A tyrosine on a strand of the target, flanked by an aspartate and a phenylalanine, lies at the heart of this site. The target is a response regulator receiver protein from Methylocaldum, and the binder is a nanobody, numbered sequentially rather than by an antibody scheme. All structures and outcomes here are model predictions, and experiments might disagree.

Target sequence: MCRILIVDDNASFRRSLKAFLSSEFARFGIAEAENGEAAMRIIDRSRPELIFMDIKLPDENGLALTRKIKEVYSPAVIILTSYDAIEYREAASACGADYFLSKDAASGAEISKLVQSCLTDSGS

Starting nanobody: QVQLVESGGGLVQAGGSLRLSCAVSGRTRRIYFMGWFRQAPGKEREFVAGIDVILGTTYVADSAKGRFTISRDNAKNSVYLQMDSLKPEDTALYYCAALNHGFDGLYSREEYYYYWGQGTQVTVSS

The two are predicted to dock like this:
Amino acid sequence: MCRILIVDDNASFRRSLKAFLSSEFARFGIAEAENGEAAMRIIDRSRPELIFMDIKLPDENGLALTRKIKEVYSPAVIILTSYDAIEYREAASACGADYFLSKDAASGAEISKLVQSCLTDSGS
Amino acid sequence: QVQLVESGGGLVQAGGSLRLSCAVSGRTRRIYFMGWFRQAPGKEREFVAGIDVILGTTYVADSAKGRFTISRDNAKNSVYLQMDSLKPEDTALYYCAALNHGFDGLYSREEYYYYWGQGTQVTVSS
């Protein structure tokens, strides 16, 4: 079962992030979506526990999508985006996102720590 | 669902030290940031220090830089504020608070904190 969903229209970034997470967390199923429609199909099927969400998607705003998802169930949503202005962070908070990371600033180690925190049922 | 309990306040002479503790209980899975705020009589509540409990990044207000250190003990679900070189102007009611999101740039804004302790009094005498 898919536990992690990556929603981003940039195939190179999406593939790179999936490869990194697969190497760090071999037991977790990781799905990809290139737009909001694809994301919702995967969500309907598997209800991933952790979603990486870009703000700019070709068919809709990722923050609006986050609000929609949170109305259905309560996954951890990490906004991961190139848009780093305070206004985007305020909007992410308002839509119910759990964490905000800049693509330019986030390290692999930071992403790994967030995944461990968000997905561990045995962690405290 | 999350409970915060402060301890370690008290009376101390200027130049002295205190260590405040904040014990965190309940459903802590979605707590991403912990902060300390303080309120002196007749003043607005202000941010003192905070810690991203996932990444370990710490933040200290300019008034406390070099004197206060924040840390977390994950095993005890506790956050600590080590206060050294205390001054009379540090006298205040100190509150522990928790954010349910990790948004850099918002950590000093008290309106984003959902969970608050009752506060512990720190009094620094001349």
């Amino acid at each position: 079962m898919c536990r992690i969903l990556i929603v981003d229209d940039n195939a190179s970034f999406r593939r790179s992030l999936k490869a990194f997470l697969s190497s760090e967390f071999a037991r977790f199923g990781i799905a990809e979506a290139e737009n909001g429609e694809a994301a919702m199909r995967i969500i309907d099927r598997s209800r991933p526990e952790l979603i990486f969400m870009d703000i700019k998607l070709p068919d809709e705003n990722g923050l609006a999508l986050t609000r929609k998802i949170k109305e259905v169930y309560s996954p951890a949503v990490i906004i991961l985006t190139s848009y780093d202005a305070i206004e985007y962070r305020e909007a992410a908070s308002a839509c119910g996102a759990d964490y905000f990371l800049s693509k330019d600033a986030a390290s692999g180690a930071e992403i790994s720590k967030l995944v461990q925190s968000c997905l561990t049922d045995s962690g405290s | 669902q999350v409970q915060l309990v402060e301890s370690g306040g008290g009376l101390v002479q200027a130049g002295g030290s205190l260590r405040l503790s904040c014990a965190v209980s309940g459903r802590t899975r979605r707590i991403y940031f912990m902060g300390w705020f303080r309120q002196a009589p007749g003043k607005e509540r202000e941010f003192v220090a905070g810690i991203d409990v996932i990444l370990g990044t710490t933040y200290v207000a300019d008034s406390a830089k070099g004197r206060f250190t924040i840390s977390r003990d994950n095993a005890k679900n506790s956050v600590y504020l080590q206060m050294d070189s205390l001054k009379p102007e540090d006298t205040a009611l100190y509150y522990c608070a928790a954010l349910n999101h990790g948004f850099d740039g918002l950590y000093s804004r008290e309106e984003y904190y959902y969970y608050w302790g009752q506060g512990t009094q720190v009094t620094v005498s001349s």

At the outset, the binder's CDR3 runs alongside target Asp98, Tyr99 and Phe100 and covers the helix bearing Arg89 and Ser93. CDR2 reaches Tyr99 and the helix bearing Lys113, while CDR1 meets Asp98 and nearby residues. Each mutant is compared with its parent, the best design up to that point.

## Mutant 1: His101→Gln

His101→Gln in CDR3 strengthens the predicted association with the target. The histidine only grazes target Ser93, Ala97 and Asp98. Glutamine hydrogen-bonds to the Ser93 side chain and the backbone of Ser93 and Ala97, suggesting that its flexible amide reaches partners the ring cannot. Binder Phe103 also gains contact with Arg89. This mutant becomes the parent.

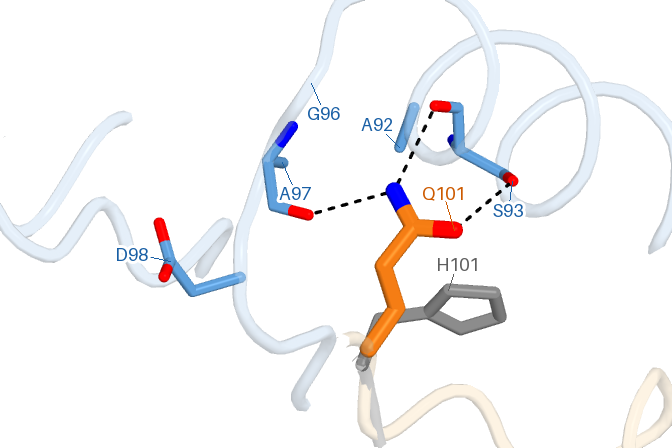
His101→Gln beside target Ser93, Ala97 and Asp98, with the old side chain gray, the new one orange and target residues blue. Here and below, any dashes link polar atoms that lie close in one sampled model; the text follows the consensus of the predictions, so the two can differ.

## Mutant 2: Phe103→Leu

With Phe103→Leu in CDR3, the binder is predicted to bind better than its parent. Phenylalanine spreads over target Arg89, Ala92, Ser93, Ala97, Tyr99 and Phe100, whereas leucine touches only Ser93. Lost contacts do not explain a gain, though the ring may be too bulky here. Leucine is carried forward.

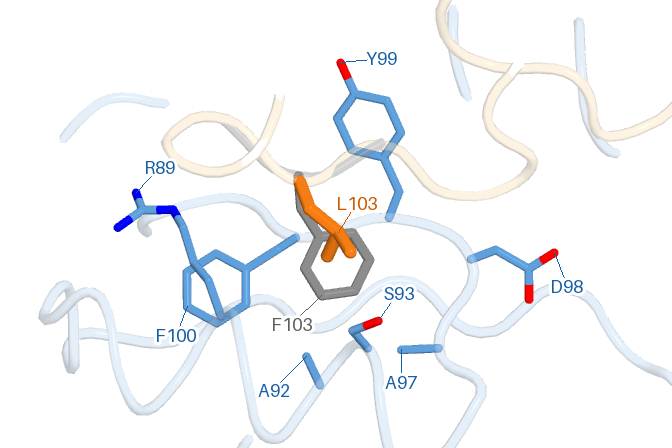
Phe103→Leu amid target Arg89, Ala92, Ser93 and Phe100.

## Mutant 3: Asp52→Lys and Tyr112→Ala

If you make Asp52→Lys in CDR2 and Tyr112→Ala in CDR3, predicted binding falls steeply. In the parent, Asp52 hydrogen-bonds to target Tyr99 and Tyr112 rests against Ser93. The mutant has no reliable modelled placement, so the charge reversal and the lost ring cannot be judged separately. Neither is kept.

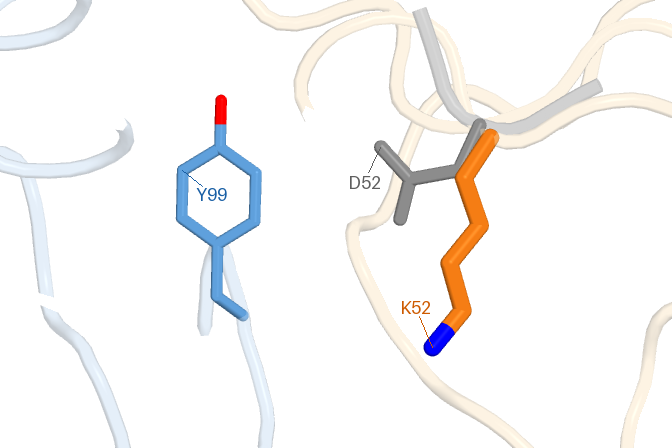
Asp52→Lys next to target Tyr99.

## Mutant 4: Ile54→Val and Leu103→Ile

The binder with Ile54→Val and Leu103→Ile is expected to bind more tightly than its parent. In CDR2, valine keeps isoleucine's contacts with target Lys113, Leu114 and Ser117. In CDR3, Ile103 reaches beyond Ser93 to Arg89, Ala92 and Phe100, while binder Leu106 leaves Ile86 and Arg89. The branched isoleucine may fit this patch better, but neither mutation is tested alone. Both pass into the new parent.

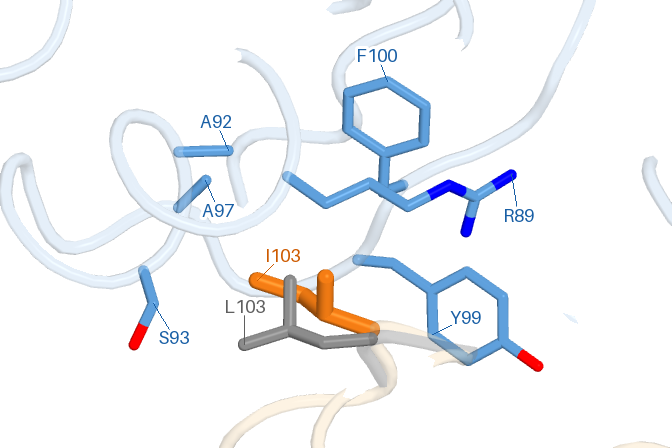
Leu103→Ile among target Arg89, Ala92, Ser93 and Phe100.

## Mutant 5: Arg29→Asn and Gly102→Ser

Together, Arg29→Asn in CDR1 and Gly102→Ser in CDR3 make the computed binding far worse. Arg29 only brushes target Thr120, and asparagine finds no lasting partner. Gly102 pairs backbone to backbone with Asp98 and Phe100; serine touches Tyr99 but loses the Phe100 bond. Disturbed pairing is a plausible cause, although the mutations are not separated. The parent stays.

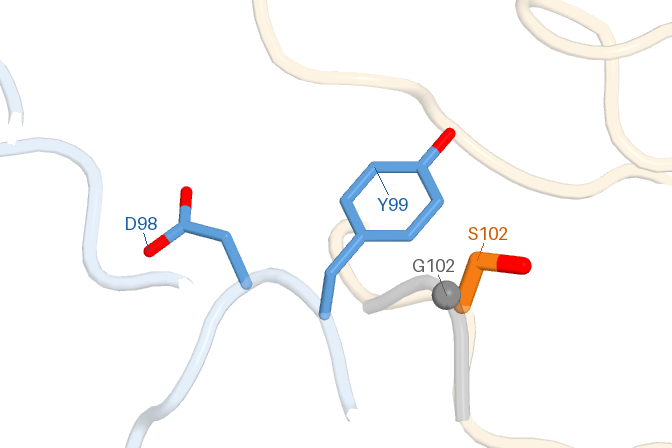
Gly102→Ser beside target Asp98 and Tyr99.

## Mutant 6: Gln101→Trp and Gly102→Leu

Gln101→Trp with Gly102→Leu greatly weakens the predicted association. The parent uses these positions to hydrogen-bond with target Ser93, Ala97, Asp98 and Phe100, and the mutant cannot be placed with confidence. Added bulk may crowd this close approach, from either position or both. The pair is dropped.

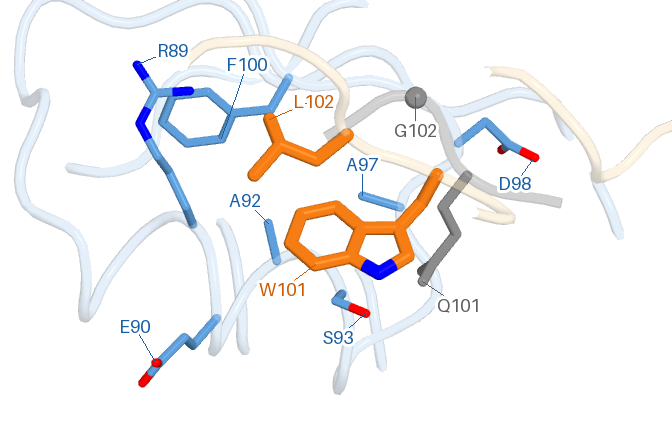
Gln101→Trp and Gly102→Leu near target Ser93, Ala97, Asp98 and Phe100.

## Mutant 7: Ile103→Phe

With Ile103→Phe, the binder is predicted to bind far worse. The ring keeps isoleucine's contacts and adds target Ala97 and Tyr99, while binder Leu55 loses touch with Tyr99. As in mutant 2, phenylalanine touches more yet fares worse, which suggests that fit matters more than coverage. Isoleucine stays.

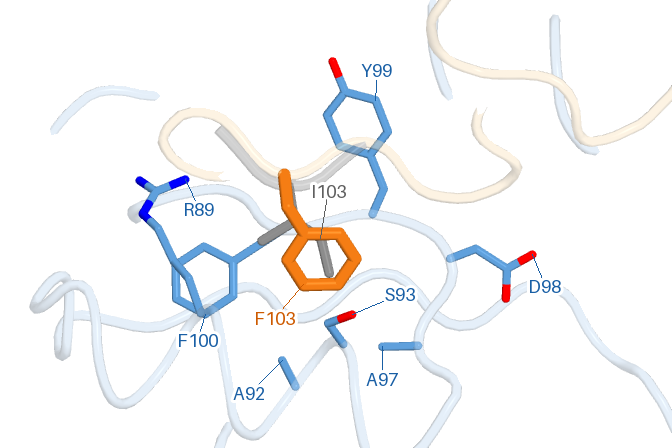
Ile103→Phe against target Arg89, Ala92, Tyr99 and Phe100.

## Mutant 8: Ile103→Asp

If you make Ile103→Asp, expected binding drops sharply. Aspartate forms a salt bridge with target Arg89, as does binder Asp104, and Tyr112 gains a hydrogen bond to Glu90. However, position 103 gives up Ala92, Ser93 and Phe100, and binder Arg30 leaves Ser74 and Ala76. The new polar contacts apparently cannot replace nonpolar packing, and the mutation is discarded.

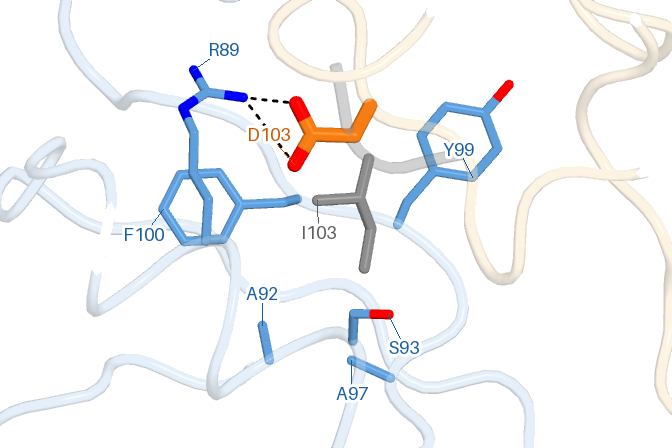
Ile103→Asp near target Arg89, Ala92, Ser93 and Phe100.

## Mutant 9: Asp52→His

The binder with Asp52→His should, by prediction, bind much less tightly than its parent. Histidine still touches target Tyr99 but loses aspartate's hydrogen bond to it. Neighboring contacts rearrange, and binder Arg30 loses Ser74 and Ala76. A small acceptor seems to suit the tyrosine hydroxyl, which would also fit the lysine result in mutant 3. Aspartate stays.

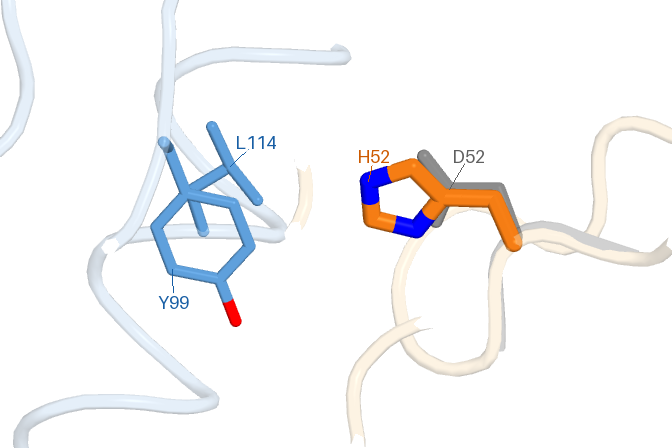
Asp52→His beside target Tyr99 and Leu114.

## Mutant 10: Gly102→Pro

Gly102→Pro makes the modelled binding far worse. No dependable pose emerges to replace glycine's pairing with target Asp98 and Phe100. Proline lacks a backbone NH and restricts the loop's shape, either of which could prevent that pairing. Glycine stays.

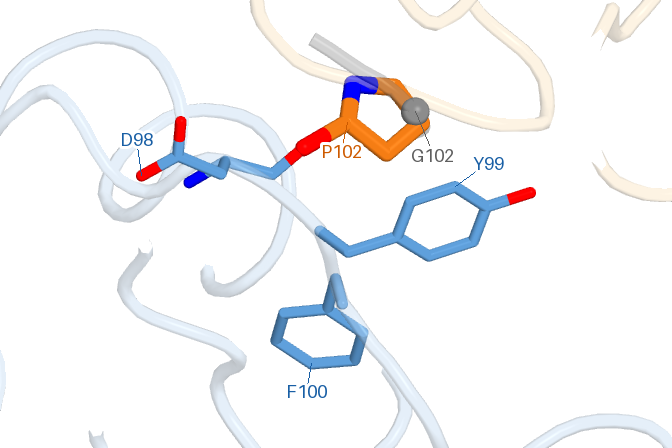
Gly102→Pro alongside target Asp98, Tyr99 and Phe100.

## Mutant 11: Tyr32→Leu and Gln101→Asn

Tyr32→Leu in CDR1 with Gln101→Asn greatly weakens the computed association. Tyr32 hydrogen-bonds to target Asp98 and touches Tyr99 and Cys118; leucine keeps only Tyr99. The shorter Asn101 still bonds to the Ser93 side chain but misses the backbone of Ser93 and Ala97. Binder Arg30 and Val54 also lose contacts. Either mutation could be responsible, and neither is kept.

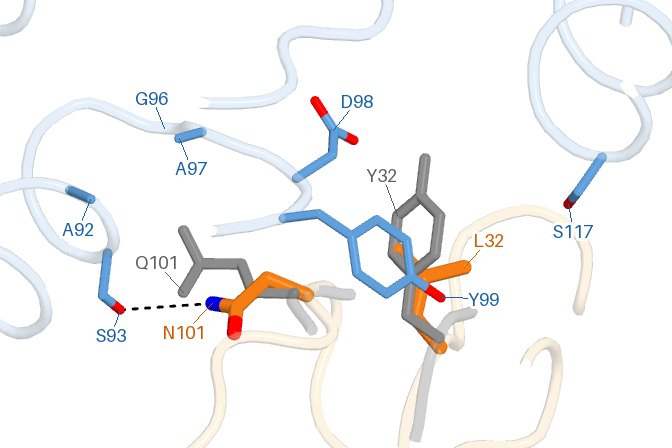
Gln101→Asn and Tyr32→Leu around target Ser93, Ala97, Asp98 and Tyr99.

## Mutant 12: Leu55→Lys and Asp104→Ala

With Leu55→Lys in CDR2 and Asp104→Ala in CDR3, the binder is predicted to bind far worse. In the parent, Leu55 lies against target Tyr99, Glu110 and Lys113, and Asp104 makes a backbone hydrogen bond with Arg89. The mutant's position is too uncertain to read. Lysine might be repelled by Lys113, and alanine removes a negative charge near Arg89, but the cause is unresolved. The parent stays.

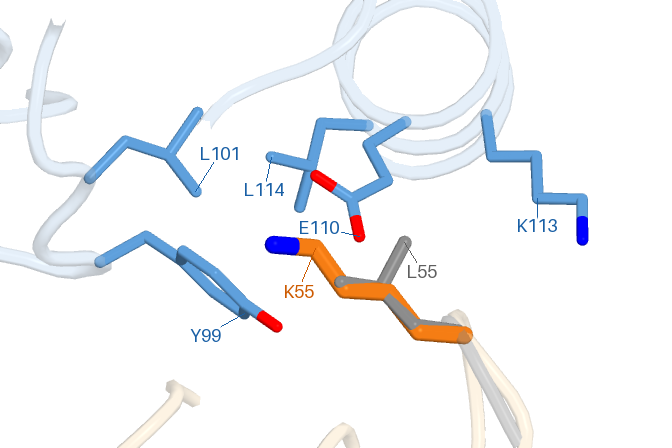
Leu55→Lys, laid onto the parent's pose, near target Tyr99, Glu110 and Lys113.

## Mutant 13: Gly102→Phe

If you make Gly102→Phe, predicted binding goes down a long way. The backbone bonds to target Asp98 and Phe100 survive, and the ring adds contact with Tyr99, so the contacts do not account for the loss. A side chain here may strain a conformation that glycine adopts easily. The mutation is dropped.

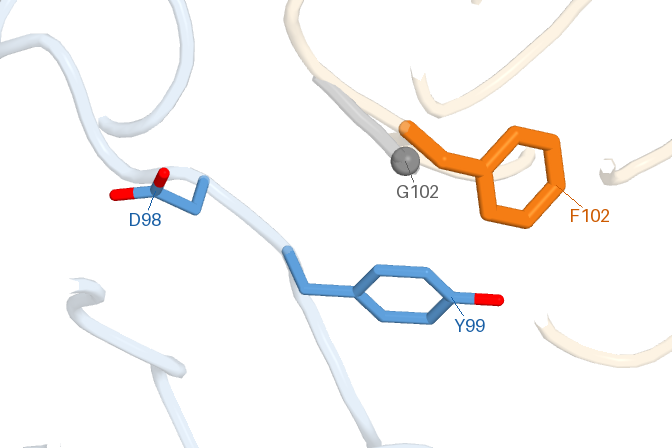
Gly102→Phe beside target Asp98 and Tyr99.

## Mutant 14: Asn100→His

The binder with Asn100→His in CDR3 is expected to bind less tightly than its parent. Both side chains merely skim target Asp98, leaving the decline unexplained by contacts. An effect on the loop's own shape is possible. Asparagine stays.

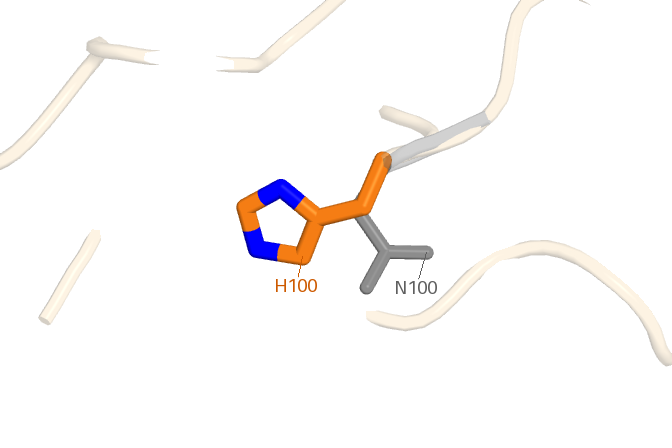
Asn100→His, with no target residue close enough to be drawn.

## Mutant 15: Gly102→Ile

Gly102→Ile makes the computed binding far worse. The parent's backbone pairing with target Asp98 and Phe100 gives way to an uncertain pose. Small, bulky and rigid replacements have all fared poorly, alone or in pairs, suggesting that this position wants no side chain. Glycine stays.

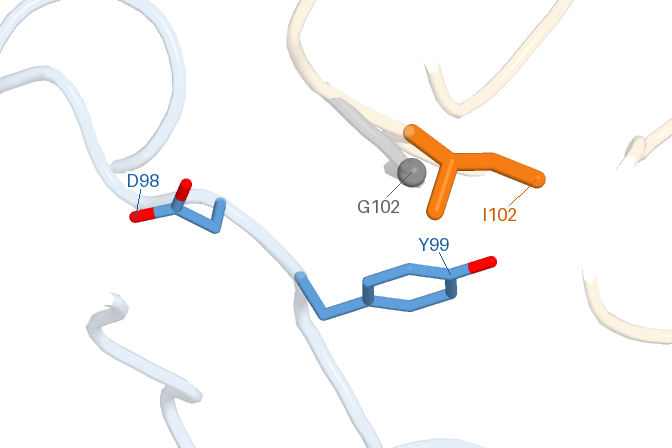
Gly102→Ile next to target Asp98 and Tyr99.

## Mutant 16: Arg30→Thr

Arg30→Thr in CDR1 weakens the predicted association. Arginine forms a salt bridge with target Asp98, hydrogen-bonds to the Ser74 backbone and touches Ala76. Threonine holds no stable contact. Those interactions evidently outweigh any repulsion from nearby target Lys70, and arginine stays.

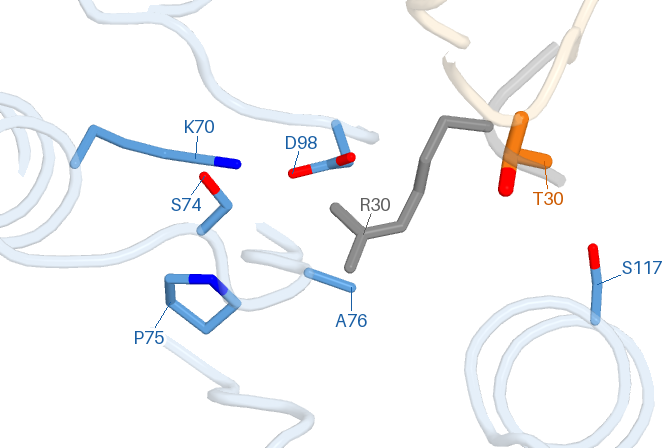
Arg30→Thr near target Lys70, Ser74, Ala76 and Asp98.

## Mutant 17: Gln101→His

With Gln101→His, the binder is predicted to bind far worse. Histidine bonds to the target Ser93 side chain and touches Asp98, but misses the backbone of Ser93 and Ala97. Binder Gly102 also loses its bond to Phe100, suggesting that glutamine helps hold its neighbor in register. Glutamine stays.

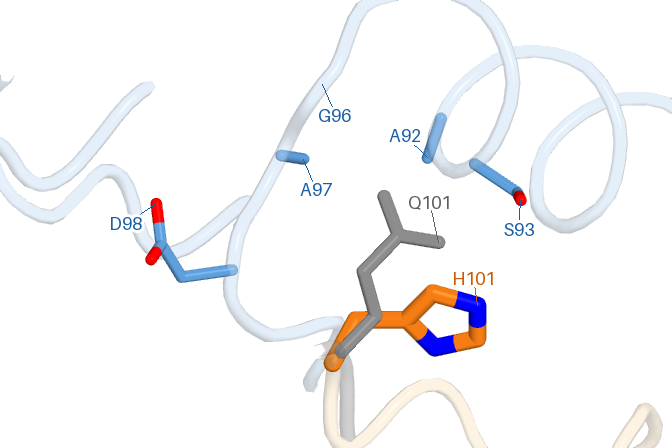
Gln101→His beside target Ser93, Ala97 and Asp98.

## What this target wants

The best design is mutant 4, which differs from the start by Ile54→Val, His101→Gln and Phe103→Ile. It is predicted to bind far better than the starting nanobody, with a confidently modelled interface.

Final nanobody: QVQLVESGGGLVQAGGSLRLSCAVSGRTRRIYFMGWFRQAPGKEREFVAGIDVVLGTTYVADSAKGRFTISRDNAKNSVYLQMDSLKPEDTALYYCAALNQGIDGLYSREEYYYYWGQGTQVTVSS

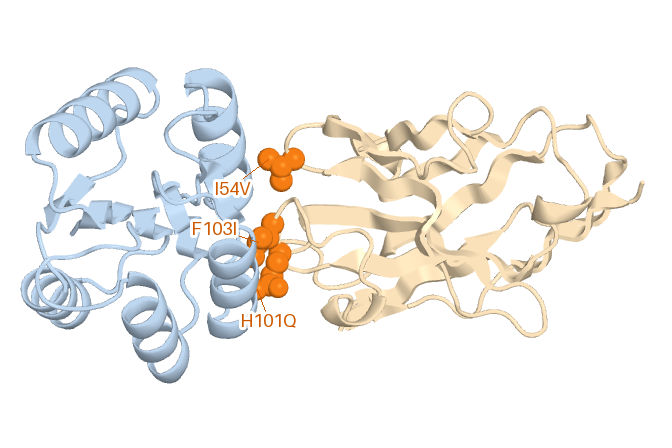
The final complex, with the target pale blue, the binder pale orange and side chains that differ from the start as orange spheres.

The predictions favor a closely fitted CDR3 core: glutamine at 101 to reach target Ser93 and Ala97, glycine at 102 to pair with the backbone of Asp98 and Phe100, and a medium aliphatic side chain such as isoleucine at 103 against Ala92 and Phe100. Around it, they favor binder Asp52 as an acceptor for Tyr99, Arg30 as a long cation for Asp98, and Asn100 over histidine.

Binder Tyr32, Val54, Leu55, Asp104 and Tyr112 also sit at the interface, but they change only in pairs, so their individual worth is uncertain. The salt bridge from binder Arg109 to target Glu90 is untested.

The predictions argue against any side chain at 102, histidine at 52 or 101, and phenylalanine or aspartate at 103. On this surface, extra contacts alone are a poor guide to predicted binding.